Substitutions in an antibody Fv against a UPF0506 domain-containing protein

The target is a UPF0506 domain-containing protein from Schistosomatidae: MYINTPVDALQCRKLNESCSKTVFSRCCDNLVCKMGGVNKCVKCLDFGDTCIKSSECCHGKCRLFACKNIK

The starting Fv, with heavy (H:) and light (L:) chains each numbered sequentially: VH: EVQLVESGGGLVQPGGSLRLSCAASGFTFSIYYMSWVRQAPGKGLEWVSVIYDDGSANYADSVKGRFTISRHNSKNTLYLQMNSLRAEDTAVYYCARVMDAFQVWGQGTTVTVSS VL: DIVMTQSPSFLSASVGDRVTITCRASQGISIDLAWYQQKPGKAPKLLIYAADDLASGVPSRFSGSGSGTEFTLTISSLQPEDFATYYCQQSYSNYPYTFGQGTKLEIK

Co-folded model of the target and the binder:
Amino acid sequence: MYINTPVDALQCRKLNESCSKTVFSRCCDNLVCKMGGVNKCVKCLDFGDTCIKSSECCHGKCRLFACKNIK
Amino acid sequence: EVQLVESGGGLVQPGGSLRLSCAASGFTFSIYYMSWVRQAPGKGLEWVSVIYDDGSANYADSVKGRFTISRHNSKNTLYLQMNSLRAEDTAVYYCARVMDAFQVWGQGTTVTVSS
Amino acid sequence: DIVMTQSPSFLSASVGDRVTITCRASQGISIDLAWYQQKPGKAPKLLIYAADDLASGVPSRFSGSGSGTEFTLTISSLQPEDFATYYCQQSYSNYPYTFGQGTKLEIK
Repeated sequence: MYINTPVDALQCRKLNESCSKTVFSRCCDNLVCKMGGVNKCVKCLDFGDTCIKSSECCHGKCRLFACKNIK
Repeated sequence: EVQLVESGGGLVQPGGSLRLSCAASGFTFSIYYMSWVRQAPGKGLEWVSVIYDDGSANYADSVKGRFTISRHNSKNTLYLQMNSLRAEDTAVYYCARVMDAFQVWGQGTTVTVSS
Repeated sequence: DIVMTQSPSFLSASVGDRVTITCRASQGISIDLAWYQQKPGKAPKLLIYAADDLASGVPSRFSGSGSGTEFTLTISSLQPEDFATYYCQQSYSNYPYTFGQGTKLEIK
């Protein structure tokens, strides 16, 4: 029998695995889903990458939905 | 001026349904994440649901399967469809605009679930 | 779920005092911590996000600090209008968001 048990649907995605923002394909807690093209889990977002919160950015802060080089 | 205005609250019997609306103005609605947060009388804040700009959503365990968050971007409106209501769903329901945190809140709409 | 525990639950202080409220997370949440102020009959208002970033329009007497599991909100010189209930909230995962139980601040 093919899966779709709640447990399988809830496993978090690891580094470089495909992802989304939904619970079904979210990245594991220390990773961030890099959006915009092939969505993959990364450790943090580079300047210019789309973000929703500052902790997602490798450096700087999240402003206007992008990681900005600001304090 | 950024504004969020909730409506659709009221008195409903257990097992009933209600649909809440949140009218947004003063910002580009379609690019923001939106959320519902509720507060039972005399109690603290409880997150209910979030909807992302792509229409995908997450829910608190207490409402999964009963509540559905949705948005209509061309109408600048957020919705919460509440089915199979229970007494513990009695609360003020706030909509909020999300960026990093819940930045902007509406005034709330009251839902009372009582026999 | 990540449990957020505030202390104290109730605090009484005088105008001009320095007030500190703490929030502890049941697991590490990086800097994904916000603080809200709520006055009776009103919606919450964002004060601090990302642990230490002051929200637009919030007086500079409010500040936040912390990372990981322990966070503080400080009011450097308490004003009469600061009477309210304060909540912390974590956003570490994209679900669920959880709030602390609240701290009621009373001005003497």

All structures and outcomes here come from computational prediction, and none has been confirmed by experiment.

The first mutant, H:Y52W, is expected to reduce affinity relative to the starting design, which remains the baseline. H:Tyr52 in CDR-H2 only grazes target Lys21. With the larger indole the complex cannot be modelled reliably, so contacts do not explain the loss.

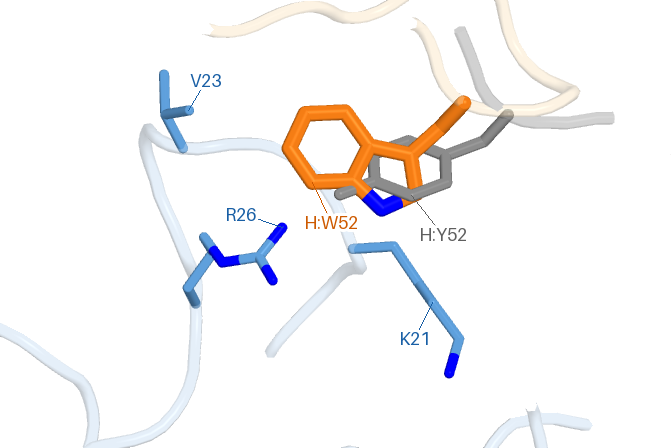
H:Y52W near target Lys21, Val23 and Arg26, with the old side chain gray, the new one orange and target residues blue. Here and below, any dashes link polar atoms that lie close in one sampled model; the description keeps to bonds found in a majority of the models.

With H:Y33K in CDR-H1, the modelled interface deteriorates. H:Tyr33 hydrogen-bonds to target Lys21 and lies against both Lys21 and Ile52. The mutant's placement is uncertain, but lysine plausibly gives up the ring's packing while bringing two positive charges together.

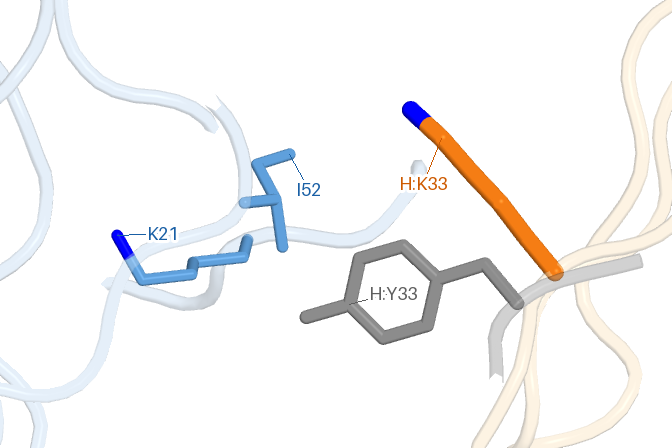
H:Y33K beside target Lys21 and Ile52.

Next door, H:Y32R is expected to reduce affinity. H:Tyr32 rests against target Phe65, and no dependable arrangement emerges for the arginine. A flexible, charged side chain may be a poorer partner for that phenyl ring.

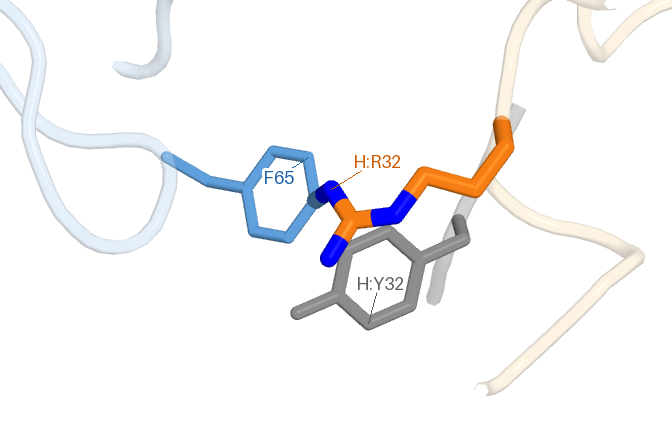
H:Y32R with target Phe65.

L:Y95R in CDR-L3 leaves predicted affinity about the same and is not kept. Tyrosine's contact with target Val23 gives way to a salt bridge with Asp29, close to the like-charged Arg26. L:Asn94 gains contacts with target Arg26 and the Cys27 backbone, while L:Tyr49 stops packing against target Arg63. These gains and costs may cancel.

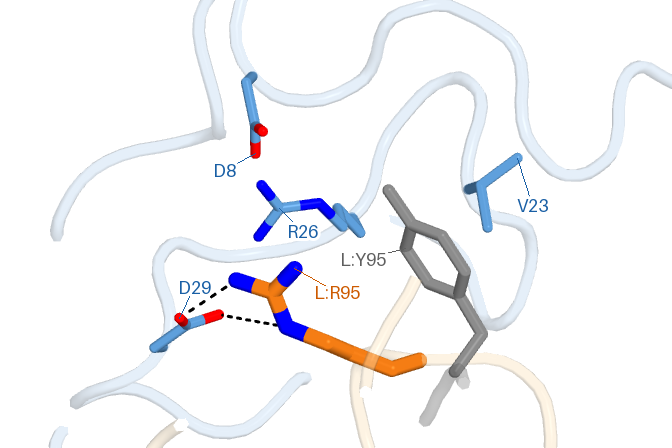
L:Y95R among target Asp8, Val23, Arg26 and Asp29.

Substituting L:D32Q in CDR-L1 makes the modelled interface deteriorate. L:Asp32 sits against target Lys53, forms a salt bridge with it and hydrogen-bonds to Ser55. The mutant has no reliable pose, but neutral glutamine cannot preserve the charge pair, a likely source of the loss.

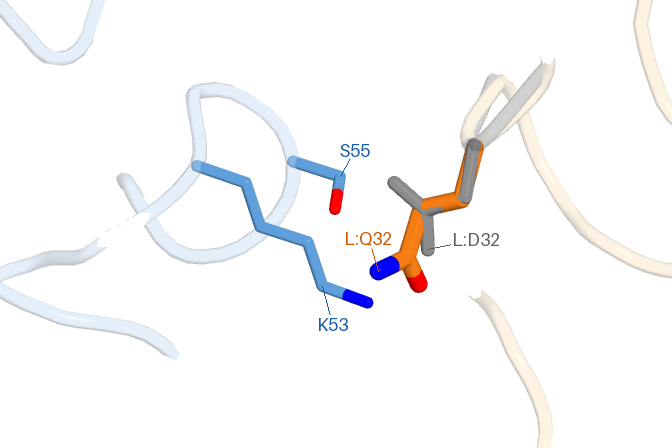
L:D32Q laid onto the baseline pose, with target Lys53 and Ser55.

Together, L:Y49L, L:D53I and L:Y92F are expected to reduce affinity. In the baseline, framework L:Tyr49 packs against and hydrogen-bonds to target Arg63, L:Asp53 in CDR-L2 forms a salt bridge with target Lys61, and L:Tyr92 in CDR-L3 leans on target Asp29. The new contacts are uncertain. Aliphatic groups may leave the two basic residues without polar partners, though no single substitution can be blamed.

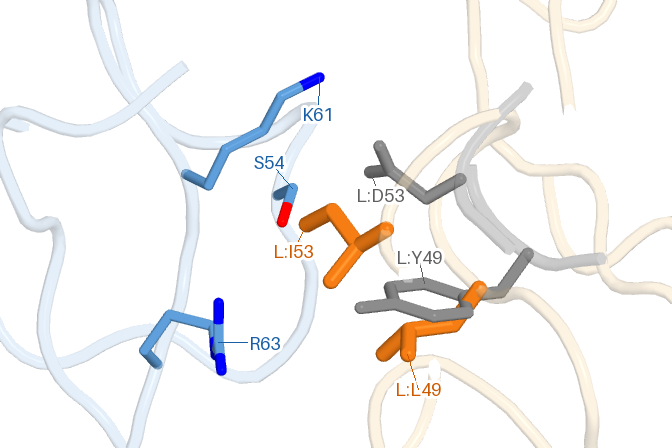
L:D53I and L:Y49L near target Ser54, Lys61 and Arg63.

After H:I31T in CDR-H1, the modelled interface is essentially unchanged, and the baseline keeps isoleucine. Both side chains touch target Phe65, suggesting that a smaller, more polar beta-branched residue suffices here.

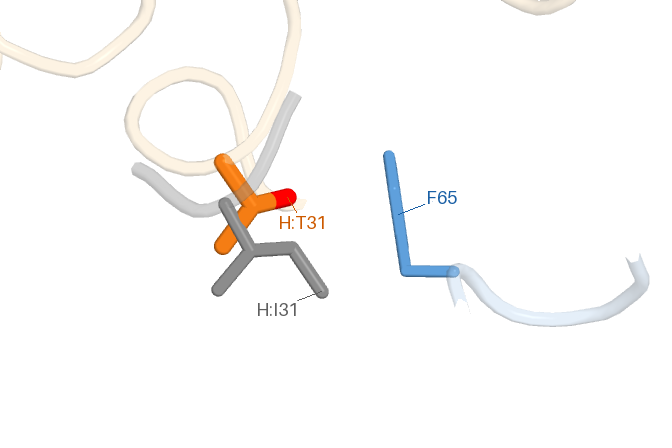
H:I31T beside target Phe65.

H:D100G in CDR-H3 is expected to reduce affinity. H:Asp100 makes a main-chain hydrogen bond with the backbone of target Ile52, lies against Lys53 and hydrogen-bonds to the Ser54 backbone. The glycine mutant cannot be placed with confidence. Removing the side chain probably costs contacts and may also loosen the loop that presents the main-chain bond.

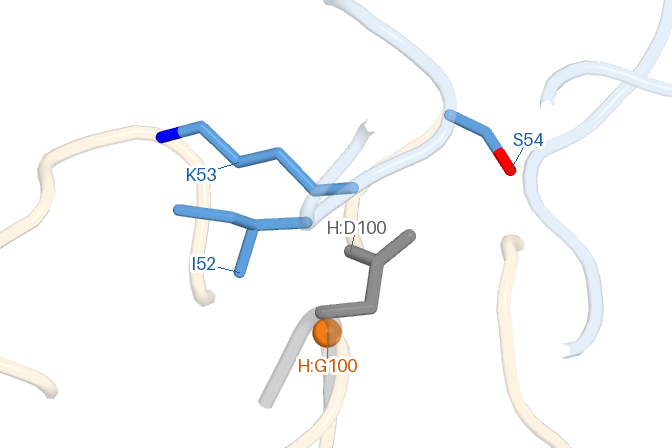
H:D100G with target Ile52, Lys53 and Ser54.

When H:Y52L, L:Y49R and L:D53W are combined, the modelled interface deteriorates. The original residues meet target Lys21 (marginally), Arg63 and Lys61, respectively, and the mutant's geometry is unresolved. Arginine facing Arg63 and loss of the Lys61 salt bridge are both plausible costs, but their effects cannot be separated.

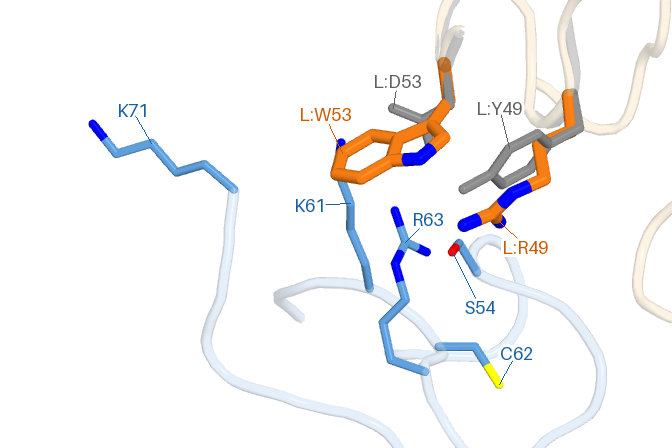
L:D53W and L:Y49R laid onto the baseline pose, near target Lys61, Cys62 and Arg63.

The mutant carrying H:S56R, L:D32K and L:Y92D is expected to reduce affinity. H:Ser56 in CDR-H2 only brushes target Thr22, whereas L:Asp32 pairs with target Lys53 and L:Tyr92 contacts target Asp29. No trustworthy pose results. Both light-chain substitutions would put like charges together, so repulsion is a reasonable inference for the set.

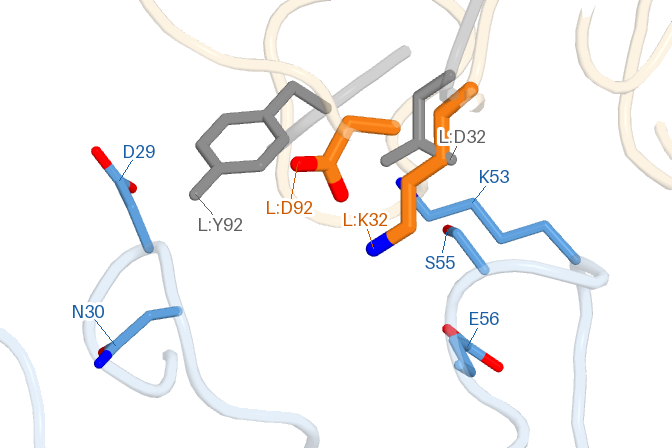
L:D32K and L:Y92D laid onto the baseline pose, near target Asp29, Lys53 and Ser55.

H:M99F in CDR-H3 is expected to enhance affinity and becomes the baseline. Methionine packs against target Ile52 and Phe65; phenylalanine keeps both and also reaches Cys62 and Arg63. The broad, rigid ring appears to cover this largely nonpolar patch more fully. Elsewhere, H:Asp54 gains a salt bridge with target Lys21, while L:Tyr49 and L:Asp53 lose their packing against target Arg63 and Lys61.

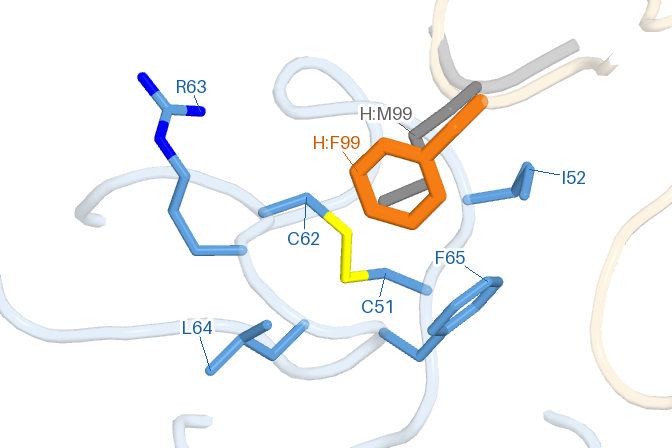
H:M99F among target Ile52, Cys62, Arg63 and Phe65.

On adding H:Y52W, L:A55D and L:P96R, the modelled interface improves, and all three join the baseline. H:Tyr52 contacts only target Lys21, whereas tryptophan spans Lys21, Thr22 and Val23. In CDR-L3, L:Arg96 forms a salt bridge with target Asp8 where proline has no consistent contact. Neither residue at L:55 in CDR-L2 engages the target steadily.

Around them, L:Asn94 gains packing against target Ile52, L:Tyr95 hydrogen-bonds to target Arg26, and H:Asp61 comes near the like-charged target Asp8. Target Lys21 loses contacts with H:Tyr33, H:Asp54 and H:Asn58. This mutant cannot apportion the credit, and since H:Y52W alone is unfavorable in the starting design, its effect may depend on the surrounding sequence.

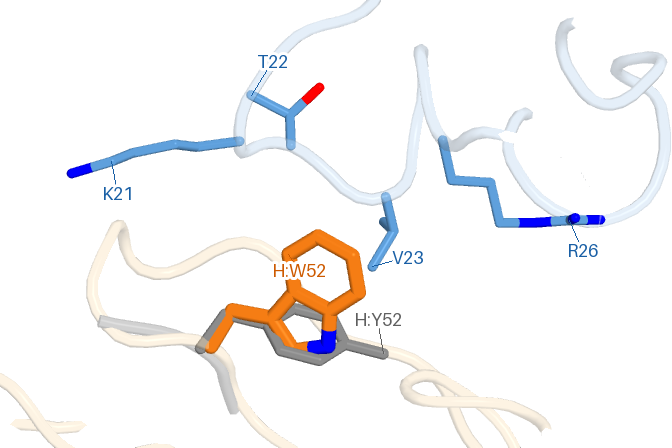
H:Y52W with target Lys21, Thr22, Val23 and Arg26, the old binder laid onto the new pose.

H:Y59E in CDR-H2 is expected to enhance affinity and is carried forward. Neither tyrosine nor glutamate makes a persistent contact with the target, so the contacts leave this gain unexplained.

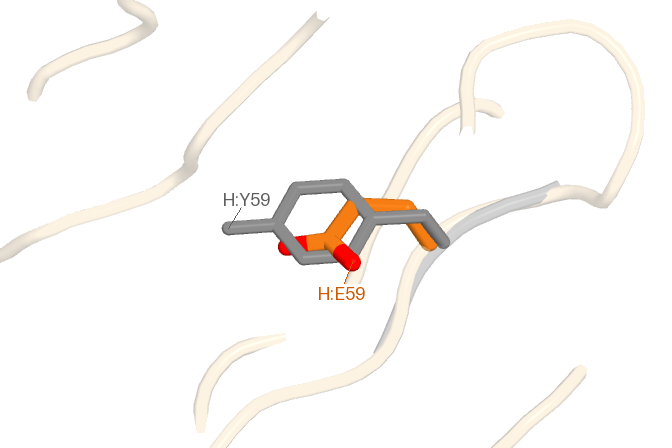
H:Y59E, with no target residue close enough to draw.

With H:N58D, L:Y49F and L:Y92L, the modelled interface deteriorates sharply. Position H:58 in CDR-H2 trades a faint contact with target Val7 for one with Val23. L:Phe49 lies against target Arg63 but lacks the hydroxyl to hydrogen-bond with it. L:Leu92 merely skims target Lys53, losing the backbone hydrogen bond to it and the packing against Asp29. H:Trp52 and H:Ser56 also let go of target Val23. The cost may be spread over several of these sites.

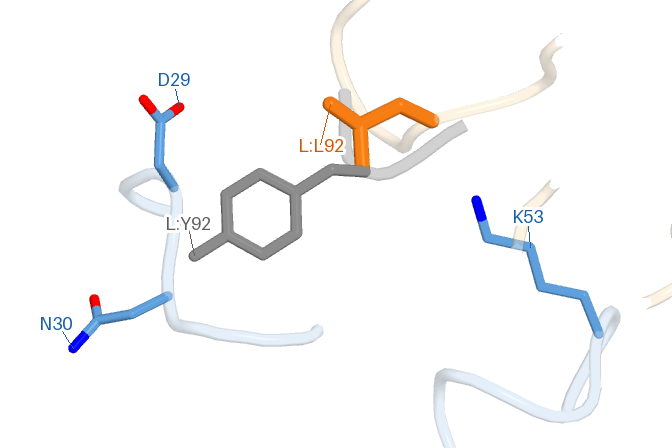
L:Y92L near target Asp29, Asn30 and Lys53.

The reversion H:W52Y is expected to reduce affinity, so tryptophan stays. Tyrosine retains target Lys21 but misses Thr22 and Val23. Although H:Tyr33 regains packing against Lys21, H:Ser56 loses both its packing and its hydrogen bond with Val23. This isolates a benefit of tryptophan in the current baseline, probably from covering more of the target loop and holding it near H:Ser56.

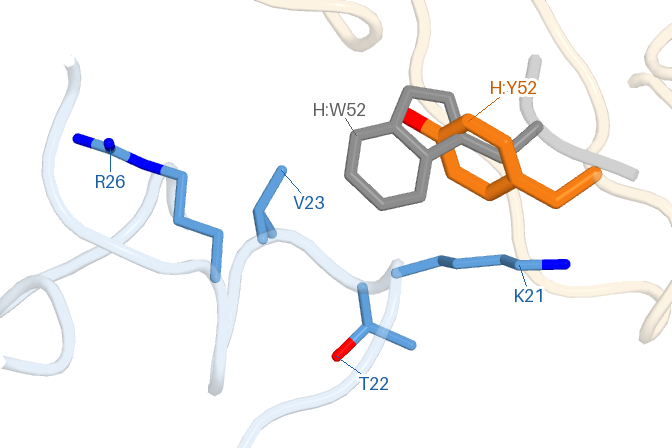
H:W52Y beside target Lys21, Thr22, Val23 and Arg26.

H:S56D is expected to reduce affinity greatly. In this baseline H:Ser56 nestles against target Thr22, Val23 and Phe24 and hydrogen-bonds to the Val23 backbone. Aspartate keeps only Thr22, and L:Tyr95 loses its hydrogen bond to target Arg26. A larger, charged group that is costly to desolvate likely fits poorly against this partly hydrophobic loop.

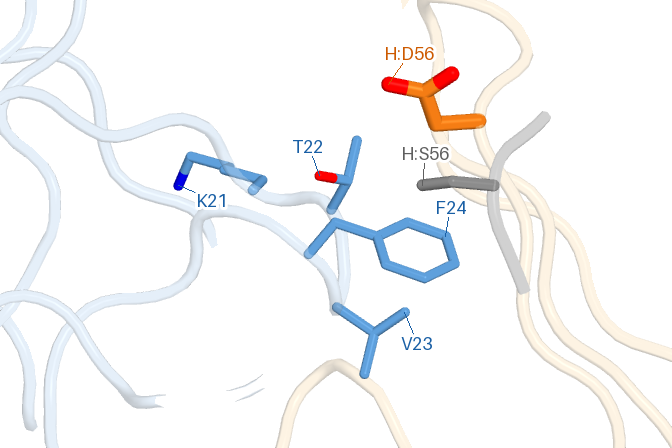
H:S56D with target Lys21, Thr22, Val23 and Phe24.

Under H:W52N, the modelled interface deteriorates and the baseline stands. Asparagine hydrogen-bonds to the backbone of target Lys21 but gives up the indole's packing across Lys21, Thr22 and Val23, and H:Ser56 no longer packs against Val23. The polar bond apparently cannot make up for the lost surface.

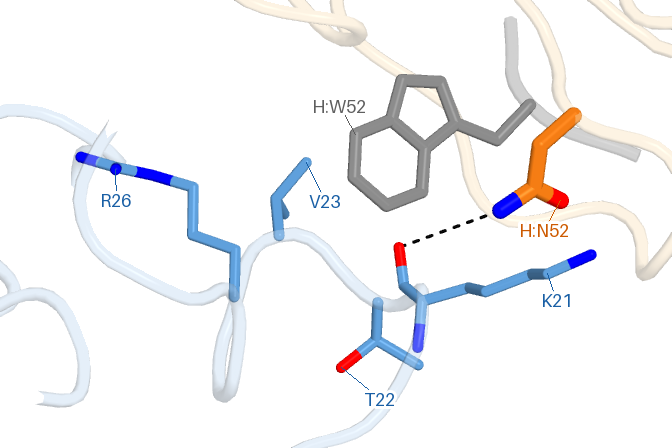
H:W52N near target Lys21, Thr22, Val23 and Arg26.

The best design carries H:Y52W, H:Y59E, H:M99F, L:A55D and L:P96R. Together they are expected to enhance affinity greatly over the start, with an interface predicted at moderate confidence. Its sequence is: VH: EVQLVESGGGLVQPGGSLRLSCAASGFTFSIYYMSWVRQAPGKGLEWVSVIWDDGSANEADSVKGRFTISRHNSKNTLYLQMNSLRAEDTAVYYCARVFDAFQVWGQGTTVTVSS VL: DIVMTQSPSFLSASVGDRVTITCRASQGISIDLAWYQQKPGKAPKLLIYAADDLDSGVPSRFSGSGSGTEFTLTISSLQPEDFATYYCQQSYSNYRYTFGQGTKLEIK

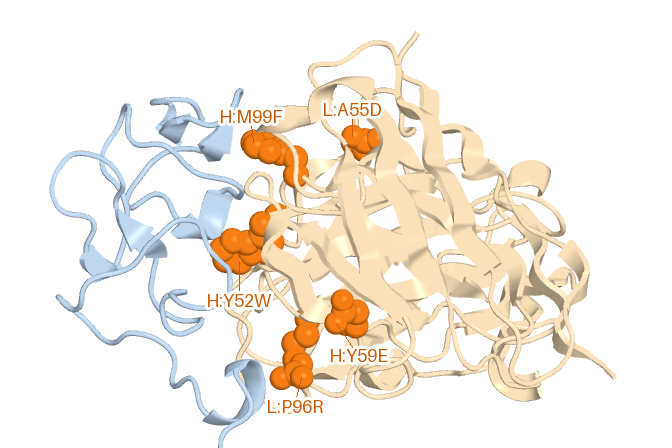
The final complex, with the target pale blue, the binder pale orange and side chains that differ from the start as orange spheres.

For this target, the predictions favor aromatic packing at two sites. Target Ile52, Cys62 and Phe65 suit phenylalanine at H:99, supported by tyrosines at H:32 and H:33, while H:31 accepts isoleucine or threonine. The target loop from Lys21 to Phe24 suits a small serine at H:56 and tryptophan at H:52, although tryptophan is favored only alongside the other retained substitutions.

The target's basic residues call for acidic or hydrogen-bonding partners: L:Asp32 and H:Asp100 around Lys53, H:Asp53 at Lys21, L:Asp53 at Lys61 and L:Tyr49 at Arg63. Support for L:Tyr49, L:Asp53 and L:Tyr92 comes from contacts and combined mutants, and for H:Asp53 from contacts alone. H:Glu59 is favored without an evident contact, and the separate worth of L:Asp55 and L:Arg96 is unknown. The predictions argue against basic residues at H:32 or H:33, aspartate at H:56, removing the carboxylates at L:32 or H:100, and shrinking H:Trp52 once it spans the target loop.